User: The target is a MarR family transcriptional regulator from Streptomyces.

Target sequence: MITPTKGIAPDRCLLAVGAQVLLQLDEPRSVSQTWARLKTWRAGHGHSSPVSFGWFVLALDVLYSMGAIELDQDILVARSMHAAPLER

Starting antibody Fv, numbered sequentially along each chain: VH: QVQLPESGPRLVKPSETLSLTCSVSGESISKSFTLWTWIRQHPGKGLEWIGNIDSEESTDYSPSLKTRLTISIDTSKNQFYLRLNSATAADTAVYYCARRELTLRRYGFAAALMYVWGQGTTVTVSS VL: DIVMTQSPLSLPVTPGEPASISCRSSQSLLASNGKNLLDWYLQKPGQSPQLLIYLASNRASGVPDRFSGSGSGTYFTLKISRVEAEDVGVYYCMQSYQSTPTFGQGTKVEIK

The predicted pose of the binder on its target:
């Protein structure tokens, strides 16, 4: 894995968006609540470039593949990352 | 089967408000993984995304329409709405509602896809 | 907004022969995970649009395998390996890289 290139705005990298998503999961939240909260958080923290819903979905997929989140029914839960023997 | 019939006046006078309803049948509009979406198709042109709303009432609007545009949702009626103020002839189009939804797989999320569209309703803005 | 430019705008075809439609974006649609935020839709005569291809190369559910998508960055192609009469209509590419999705102008495919 190659780290993001310096000079790329943080809100344009899927790992950066993923980190911002994790900030919204200080407690378990639905996917819709997480999305709404991310948009509000970004507006309030000087991230004037809106994130697309497509990027949000890709960020969730990245986080899930890394073991950083779980989905329990409709609820996203943040996790500590570790090597889990999950189906691929 | 999920269906998204659009309804509303077919003729709107210039400067008046264009108002449309999308009625969701076959599933709950409160579905968590879903952006309830408006898209229009201009005569002789292609498709234009207008905006969307989710069950948390969070909206996204096309920047070109934002100052005139309101999208709202009524979960008790299983409907969402388009309101476009100060209509002009440029707003003449076929208007579609669509469901953009997150496709879940056993191992995670796949994409945000628009598999379900309404049939479309023609709105003409004319004197 | 990202401008999506399709070519050709009109494509007369003979059934049984291949067809190819291109879509060019004014900015890269490639996300940092290697996926391109580009979808293809078909609008058959008298119908609403239907999803064909998502993330540049994945066929939507129920779409025949004669349809394929390829490309990356700013240039994308939809191919039909052997055109059938039911494939007529207007094909649109759409980007979802920005928060405001935008569509190409459409390519009208019709039988010669």
């Amino acid at each position: 894995m190659i780290t993001p290139t310096k000079g790329i705005a943080p809100d344009r990298c899927l790992l950066a968006v993923g980190a911002q998503v994790l900030l919204q999961l200080d407690e378990p939240r639905s996917v819709s609540q997480t999305w709404a909260r991310l948009k509000t958080w970004r507006a309030g923290h000087g991230h004037s470039s809106p994130v697309s819903f497509g990027w949000f979905v890709l960020a969730l997929d990245v986080l899930y593949s890394m073991g950083a989140i779980e989905l329990d029914q409709d609820i996203l839960v943040a996790r500590s990352m570790h090597a889990a023997p999950l189906e691929r | 089967q999920v269906q998204l019939p659009e309804s509303g006046p077919r003729l709107v006078k210039p400067s008046e408000t264009l108002s449309l309803t999308c009625s969701v049948s076959g599933e709950s509009i409160s579905k968590s993984f879903t952006l309830w979406t408006w898209i229009r198709q201009h005569p002789g042109k292609g498709l234009e995304w207008i905006g969307n709303i989710d069950s948390e009432e969070s909206t996204d609007y096309s920047p070109s329409l934002k100052t005139r545009l309101t999208i709202s949702i009524d979960t008790s009626k299983n409907q969402f709405y388009l309101r476009l103020n100060s209509a002009t002839a440029a707003d003449t189009a076929v208007y579609y509602c669509a469901r953009r939804e997150l496709t879940l797989r056993r191992y995670g999320f796949a994409a945000a896809l628009m598999y379900v569209w309404g049939q479309g309703t023609t709105v003409t803005v004319s004197s | 907004d990202i401008v999506m430019t399709q070519s050709p705008l009109s494509l007369p075809v003979t059934p049984g022969e291949p067809a190819s439609i291109s879509c060019r974006s004014s900015q890269s649609l490639l996300a940092s995970n290697g996926k391109n935020l580009l979808d293809w839709y078909l609008q058959k005569p008298g119908q609403s649009p239907q999803l064909l291809i998502y993330l540049a190369s994945n066929r939507a559910s129920g779409v025949p395998d004669r349809f394929s998508g390829s490309g990356s960055g700013t240039y994308f192609t939809l191919k039909i390996s052997r055109v059938e009469a039911e494939d007529v209509g207007v094909y649109y590419c759409m980007q979802s890289y920005q928060s405001t999705p935008t569509f190409g102008q459409g390519t009208k495919v019709e039988i010669k």

Reply: All structures and mutation effects discussed here are inferred from computer predictions, not measured.

User: The first step pairs heavy-chain Ser58Lys with light-chain Ser96Gly. Ser58 hydrogen-bonds to target Lys39, and the Ser96 backbone to target Ser52. Is the pair tolerated without loss of predicted affinity?

Reply: No, predicted affinity falls sharply, and the starting design remains the reference. No reliable binding arrangement emerges. The new lysine may repel target Lys39, while glycine may loosen its loop.

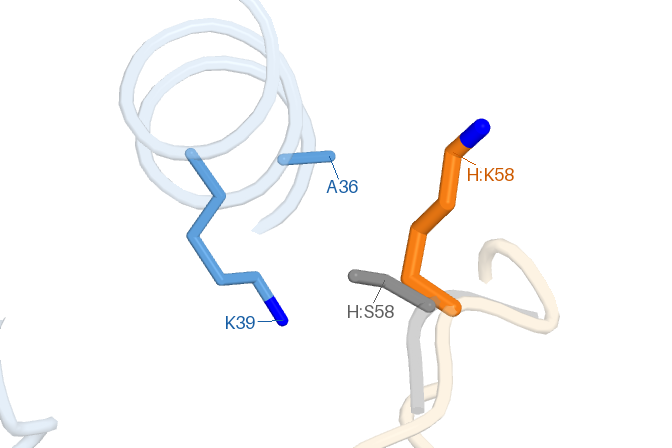
Heavy-chain Ser58Lys near target Ala36 and Lys39, with the old side chain gray, the new one orange and target residues blue. Dashes in these pictures mark polar contacts in a single prediction; a bond that most other predictions lack is treated as absent in the text.

User: Categorise heavy-chain Ser58Thr with light-chain Ser99Leu. Ser58 bonds to target Lys39, and Ser99 rests against target Pro50 and Ser52.

Reply: Affinity-reducing, by prediction, so the reference stays. The placement on the target is uncertain. Threonine keeps a hydroxyl, though its branching might disturb the bond to Lys39; the two mutations cannot be separated.

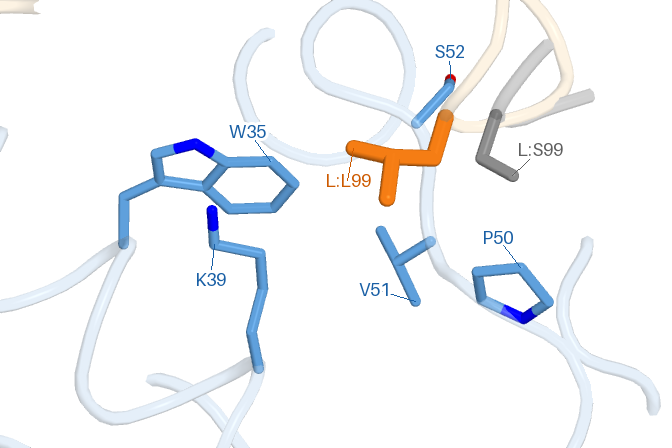
Light-chain Ser99Leu near target Pro50, Val51 and Ser52.

User: Should I expect heavy-chain Asp60Gly with light-chain Leu37Arg to boost binding? Asp60 forms a salt bridge with target Lys39, and Leu37 lies against target Gly54, Trp55 and Leu58.

Reply: No, expect a steep decline, with no dependable model of the complex. Glycine cannot form the salt bridge, and arginine brings charge to a hydrophobic patch. Either could be responsible.

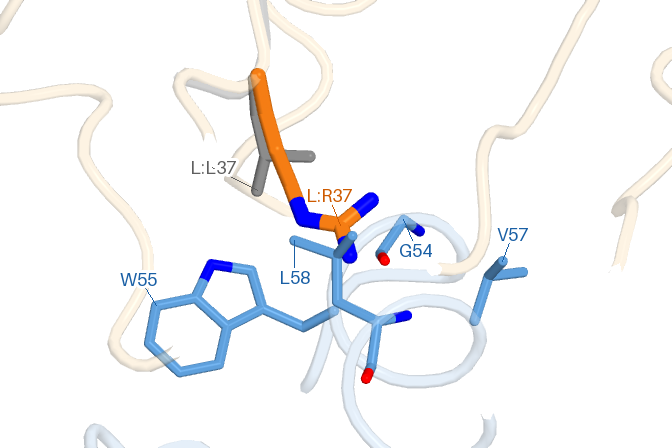
Light-chain Leu37Arg, overlaid on the earlier design's pose, with target Gly54, Trp55, Val57 and Leu58.

User: What is the expected effect of light-chain Tyr97Arg with light-chain Ser99Lys? Tyr97 packs against target Trp55 and bonds through its backbone to target Ser52 and Trp55. Ser99 touches target Pro50 and Ser52.

Reply: They are expected to diminish binding greatly. The new contacts cannot be established, but losing an aromatic partner for Trp55 may hurt, as may adding positive charges near target Arg12 and Lys39.

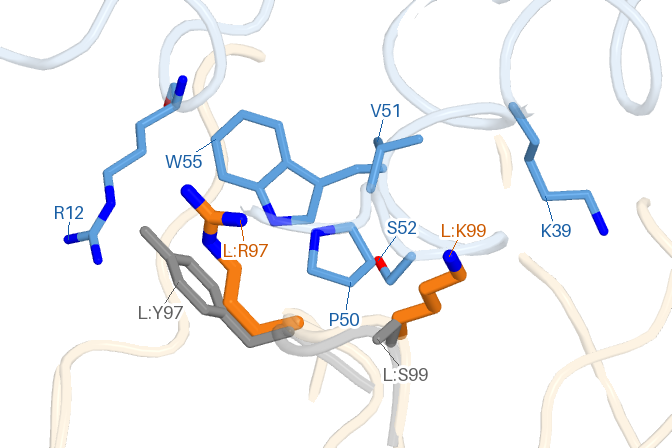
Light-chain Tyr97Arg and Ser99Lys, overlaid on the earlier design's pose, with target Arg12, Lys39, Pro50, Ser52 and Trp55.

User: Heavy-chain Leu102, in CDR-H3, contacts target Val57. How does Leu102Tyr affect recognition of the target?

Reply: Predicted recognition suffers, and the binding geometry becomes uncertain. A rigid ring with a polar tip probably fits this hydrophobic spot less well than leucine.

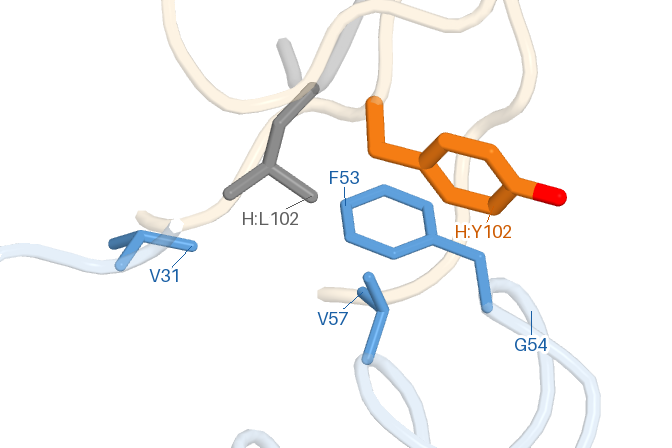
Heavy-chain Leu102Tyr among target Val31, Phe53, Gly54 and Val57.

User: Heavy-chain Ala112 sits against target Phe53. Label Ala112Ser as gain, loss or neutral.

Reply: A predicted loss, without a trustworthy placement. Serine adds only a hydroxyl, but burying it against a phenyl ring may cost hydrogen bonds to water without replacing them.

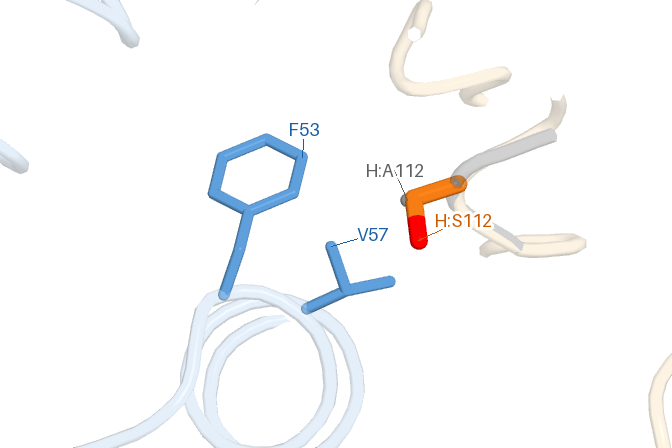
Heavy-chain Ala112Ser beside target Phe53 and Val57.

User: In CDR-L1, light-chain Ala31 touches target Trp55, and light-chain Leu37 covers target Gly54, Trp55 and Leu58. Is Ala31Thr with Leu37Asp tolerated?

Reply: No, much of the predicted affinity is lost, and the complex is poorly defined. Aspartate, like arginine earlier, puts charge on a hydrophobic surface, though threonine could also crowd Trp55. The starting design is still the reference.

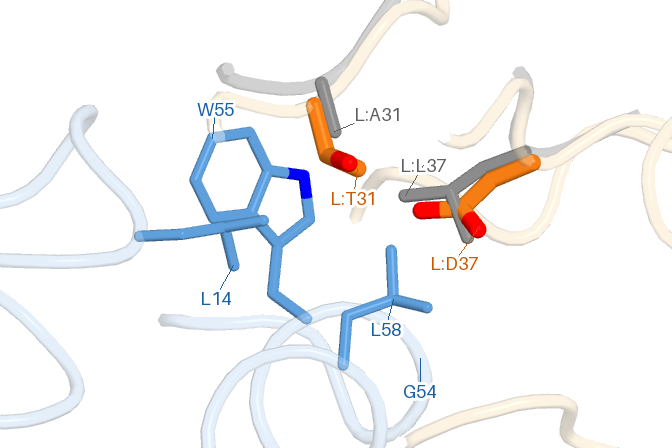
Light-chain Leu37Asp and Ala31Thr, overlaid on the earlier design's pose, with target Leu14, Gly54, Trp55 and Leu58.

User: Light-chain Pro101, in CDR-L3, has no consistent contact with the target. How would you categorise Pro101Leu?

Reply: Affinity-enhancing in the prediction, and this becomes the reference. Leucine makes no consistent contact either. However, heavy-chain Arg100 now packs against target Phe53, and heavy-chain Phe109 against target Asp61 and Tyr64, while light-chain Ser99 leaves target Pro50 and Ser52. The effect seems indirect, perhaps through a shift in how the loops sit together.

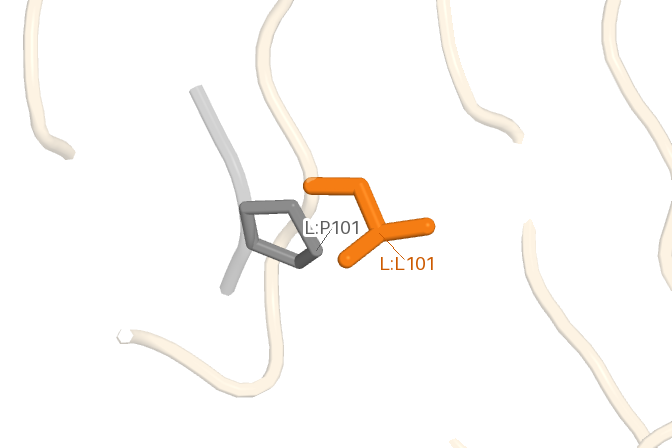
Light-chain Pro101Leu, with no target residue close enough to be drawn.

User: Heavy-chain Ser55 only grazes target Ser32, and light-chain Gln98 only grazes target Ser52. Should I expect a boost from Ser55Val with Gln98Ser?

Reply: Yes, a boost is predicted, and both mutations join the reference. The new residues remain just as peripheral, but heavy-chain Ser32 gains hydrogen bonds to the backbone of target Val31 and Ser32, and light-chain Ser99 regains target Ser52. Either mutation might help by settling neighbouring loops.

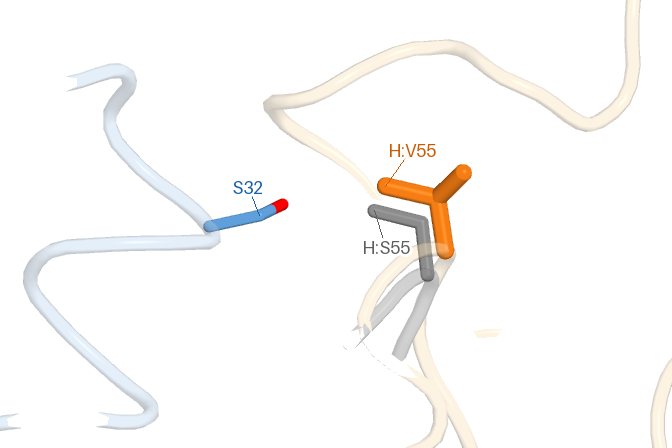
Heavy-chain Ser55Val beside target Ser32.

User: What is the expected effect of heavy-chain Asp60Tyr with light-chain Tyr97Met? Asp60 pairs with target Lys39, while Tyr97 packs against target Trp55 and bonds through its backbone to target Ser52.

Reply: Binding is expected to diminish greatly, so neither is kept. Tyr60 lies against target Trp35 and Lys39 and bonds to the backbone of target Val51, while Met97 keeps both contacts. Heavy-chain Ser32 loses some hydrogen bonds. The new contacts apparently cannot make up for losing the salt bridge, the aromatic ring at position 97, or both.

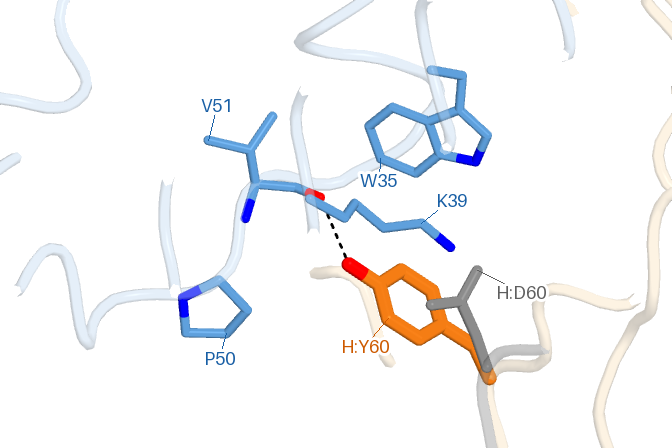
Heavy-chain Asp60Tyr with target Trp35, Lys39, Pro50 and Val51.

User: Heavy-chain Ser32 hydrogen-bonds to target Val31 and Ser32, and light-chain Leu37 covers target Gly54, Trp55 and Leu58. How does Ser32Asn with Leu37Asn affect recognition?

Reply: Predicted recognition suffers badly, with no convincing arrangement of the complex. Asparagine may not fit where serine bonds so closely. At position 37, even an uncharged polar residue may be a poor substitute for leucine, although every replacement there comes with a second mutation.

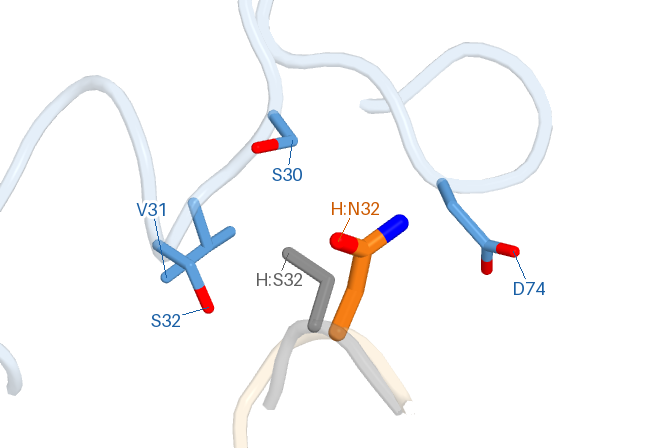
Heavy-chain Ser32Asn with target Ser30, Val31, Ser32 and Asp74.

User: Heavy-chain Glu56, in CDR-H2, lies along target Ser32, Gln33 and Ala36. Is Glu56Val a gain, a loss or neutral?

Reply: Neutral, as predicted, so the reference is unchanged. Valine touches only target Ser32, and heavy-chain Ser32 loses its bonds to the target backbone. Neither those particular bonds nor the glutamate's charge appears essential.

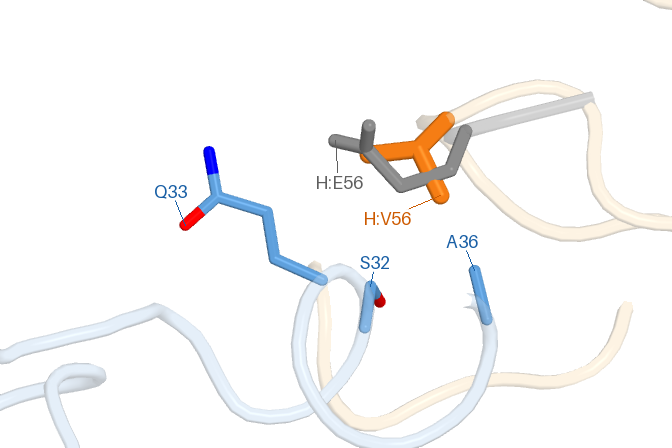
Heavy-chain Glu56Val beside target Ser32, Gln33 and Ala36.

User: Is heavy-chain Glu56Asn tolerated together with light-chain Tyr97Ala? Glu56 touches target Ser32, Gln33 and Ala36; Tyr97 contacts target Ser52 and Trp55.

Reply: No, predicted affinity drops heavily. Asn56 still touches target Ser32 and Gln33 and bonds to the former's backbone. Ala97 bonds through its own backbone to target Ser52 and Trp55, but the packing against Trp55 disappears, and smaller contacts shift elsewhere. Since position 56 accepts valine, the missing tyrosine ring is the likelier cause, though it is not isolated.

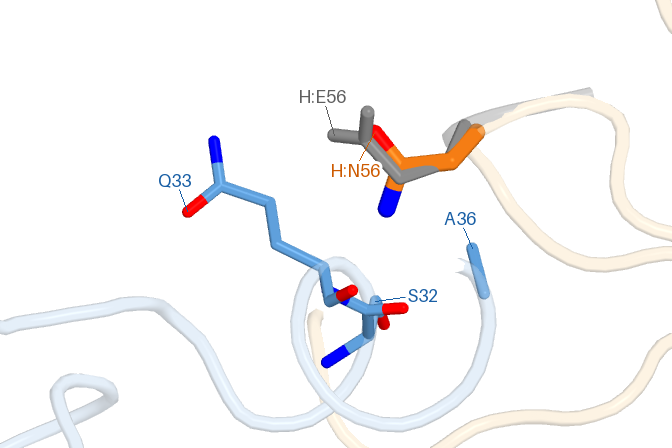
Heavy-chain Glu56Asn beside target Ser32, Gln33 and Ala36.

User: Categorise heavy-chain Phe109Tyr with light-chain Ser99Met. Phe109 nestles among target Leu60, Asp61, Tyr64 and Leu71, with a backbone bond to Asp61. Ser99 touches target Ser52.

Reply: The pair is predicted to be affinity-reducing and is dropped. Tyr109 merely brushes Asp61, while Met99 touches target Pro50 instead of Ser52. The added hydroxyl may keep the ring out of its largely hydrophobic site, although methionine could contribute.

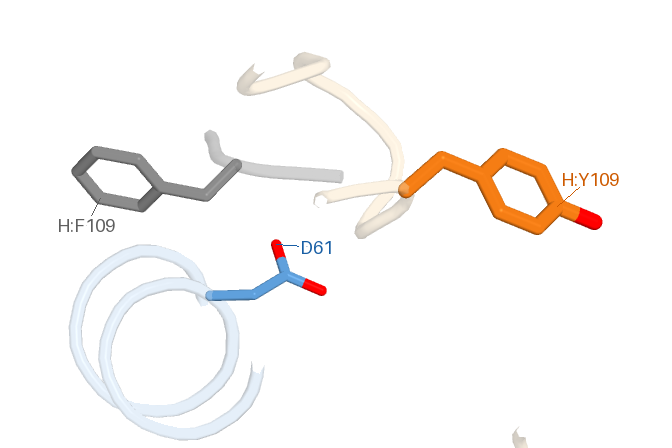
Heavy-chain Phe109Tyr near target Asp61, with the old binder overlaid on the new pose.

User: Should I expect a boost from heavy-chain Ser32Gly with heavy-chain Phe33Leu? Ser32 bonds to target Val31 and Ser32, and Phe33 contacts target Val31, Leu71 and Asp74.

Reply: No, expect a decline. Gly32 only skims target Ser32 and Asp74. Leu33 keeps target Val31 but otherwise shifts to target Ser32, Phe53 and Phe56, and heavy-chain Leu102 loses a contact with Val31. CDR-H1 may be less well anchored without the serine, the aromatic ring, or both.

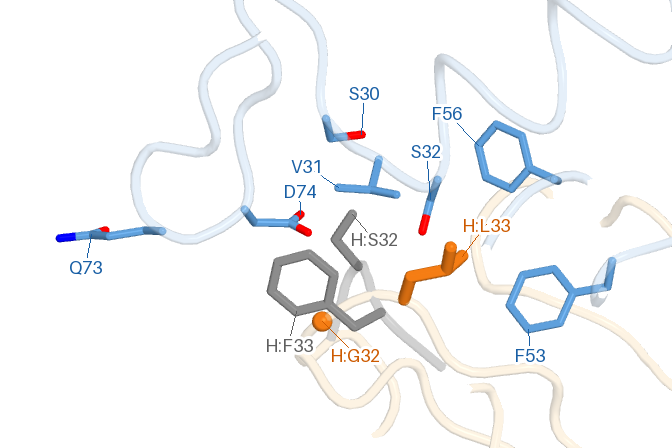
Heavy-chain Phe33Leu and Ser32Gly with target Val31, Ser32, Phe53, Phe56 and Asp74.

User: Light-chain Ser99 touches target Ser52. What is the expected effect of Ser99Tyr alone?

Reply: It is expected to have essentially no effect, and the reference keeps serine. Tyrosine rests against target Pro50 instead. There seems to be room here, which hints that the partner mutations drive the earlier losses involving this position, though those use different side chains.

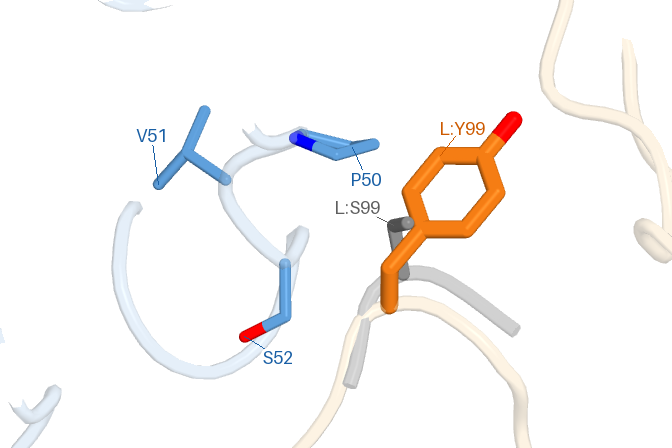
Light-chain Ser99Tyr near target Pro50, Val51 and Ser52.

User: Heavy-chain Asp54 makes only glancing contact with target Ser32 and Trp35. Light-chain Ser32 bonds to the backbone of target Leu14. How does heavy-chain Asp54Asn with light-chain Ser32Asp affect recognition?

Reply: Predicted recognition improves greatly, and both mutations enter the reference. Asn54 bonds to the backbone of target Ser32, plausibly because its amide can donate a hydrogen bond where aspartate cannot. Asp32 keeps the Leu14 bond and adds packing against target Cys13 and Leu14; nearby target Arg12 might also favor its charge. Heavy-chain Ser32 gains packing with target Asp74, while heavy-chain Leu102 loses target Val31. Neither mutation can be credited alone.

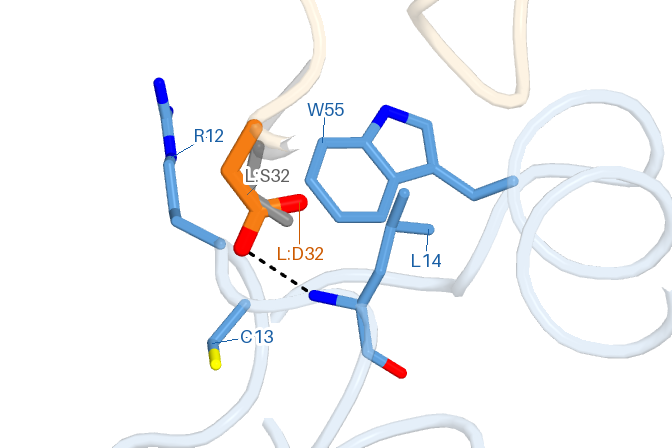
Light-chain Ser32Asp with target Arg12, Cys13, Leu14 and Trp55.

User: Heavy-chain Ser32 bonds to target Val31 and Ser32 and touches target Asp74. Label heavy-chain Ser32Arg as gain, loss or neutral.

Reply: A predicted loss, so serine stays. Arginine forms a salt bridge with Asp74, touches target Ser30 and keeps a backbone bond to target Ser32, but gives up the other hydrogen bonds. Light-chain Leu37 gains contact with target Trp55. Together with the asparagine and glycine variants, this suggests that a small hydroxyl side chain fits best.

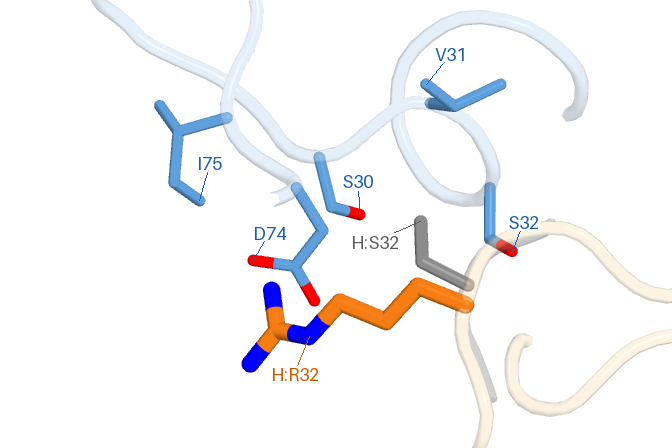
Heavy-chain Ser32Arg with target Ser30, Val31, Ser32 and Asp74.

User: Which design is best overall?

Reply: The current reference, carrying heavy-chain Asp54Asn and Ser55Val with light-chain Ser32Asp, Gln98Ser and Pro101Leu. Its interface is confidently modelled, and its predicted binding is far better than the starting design's.

Its sequence is: VH: QVQLPESGPRLVKPSETLSLTCSVSGESISKSFTLWTWIRQHPGKGLEWIGNINVEESTDYSPSLKTRLTISIDTSKNQFYLRLNSATAADTAVYYCARRELTLRRYGFAAALMYVWGQGTTVTVSS VL: DIVMTQSPLSLPVTPGEPASISCRSSQSLLADNGKNLLDWYLQKPGQSPQLLIYLASNRASGVPDRFSGSGSGTYFTLKISRVEAEDVGVYYCMQSYSSTLTFGQGTKVEIK

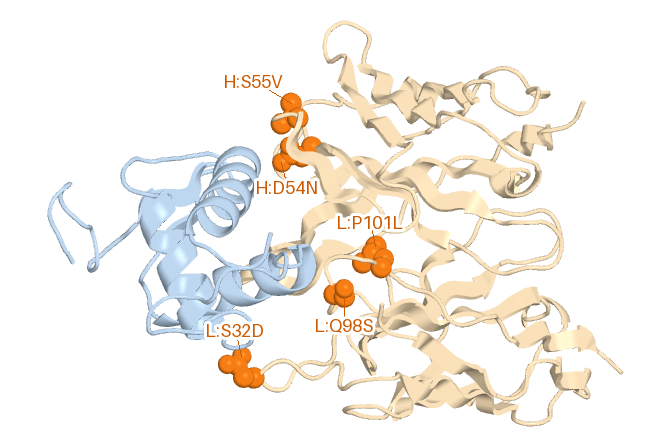
The whole final complex, with the target pale blue, the binder pale orange and side chains that differ from the start as orange spheres.

User: What does this target want from a binder?

Reply: The predictions favor a closely fitted hydrophobic core. Heavy-chain Ala112 and Leu102 meet target Phe53 and Val57, and heavy-chain Phe109 sits among target Leu60, Tyr64 and Leu71. Light-chain Leu37 covers target Gly54 and Leu58, and the ring of light-chain Tyr97 meets target Trp55.

Around that core, they favor short polar side chains: heavy-chain Ser32 and Asn54 at target Ser32, heavy-chain Ser58 and Asp60 at target Lys39, and light-chain Asp32 at target Cys13 and Leu14. Heavy-chain Arg105 and light-chain Lys35 form salt bridges with target Asp61, though neither is varied. Heavy-chain position 56 and light-chain position 99 allow some latitude, and the gains come from the periphery or from outside the contact surface.

They disfavor adding hydroxyls or charges to the core, removing its aromatic rings, placing positive charge by target Lys39 or giving up its salt bridge, and enlarging heavy-chain Ser32. The evidence is firmest at heavy-chain positions 32, 102 and 112, where single mutations isolate the effect; the other cautions rest on paired mutations.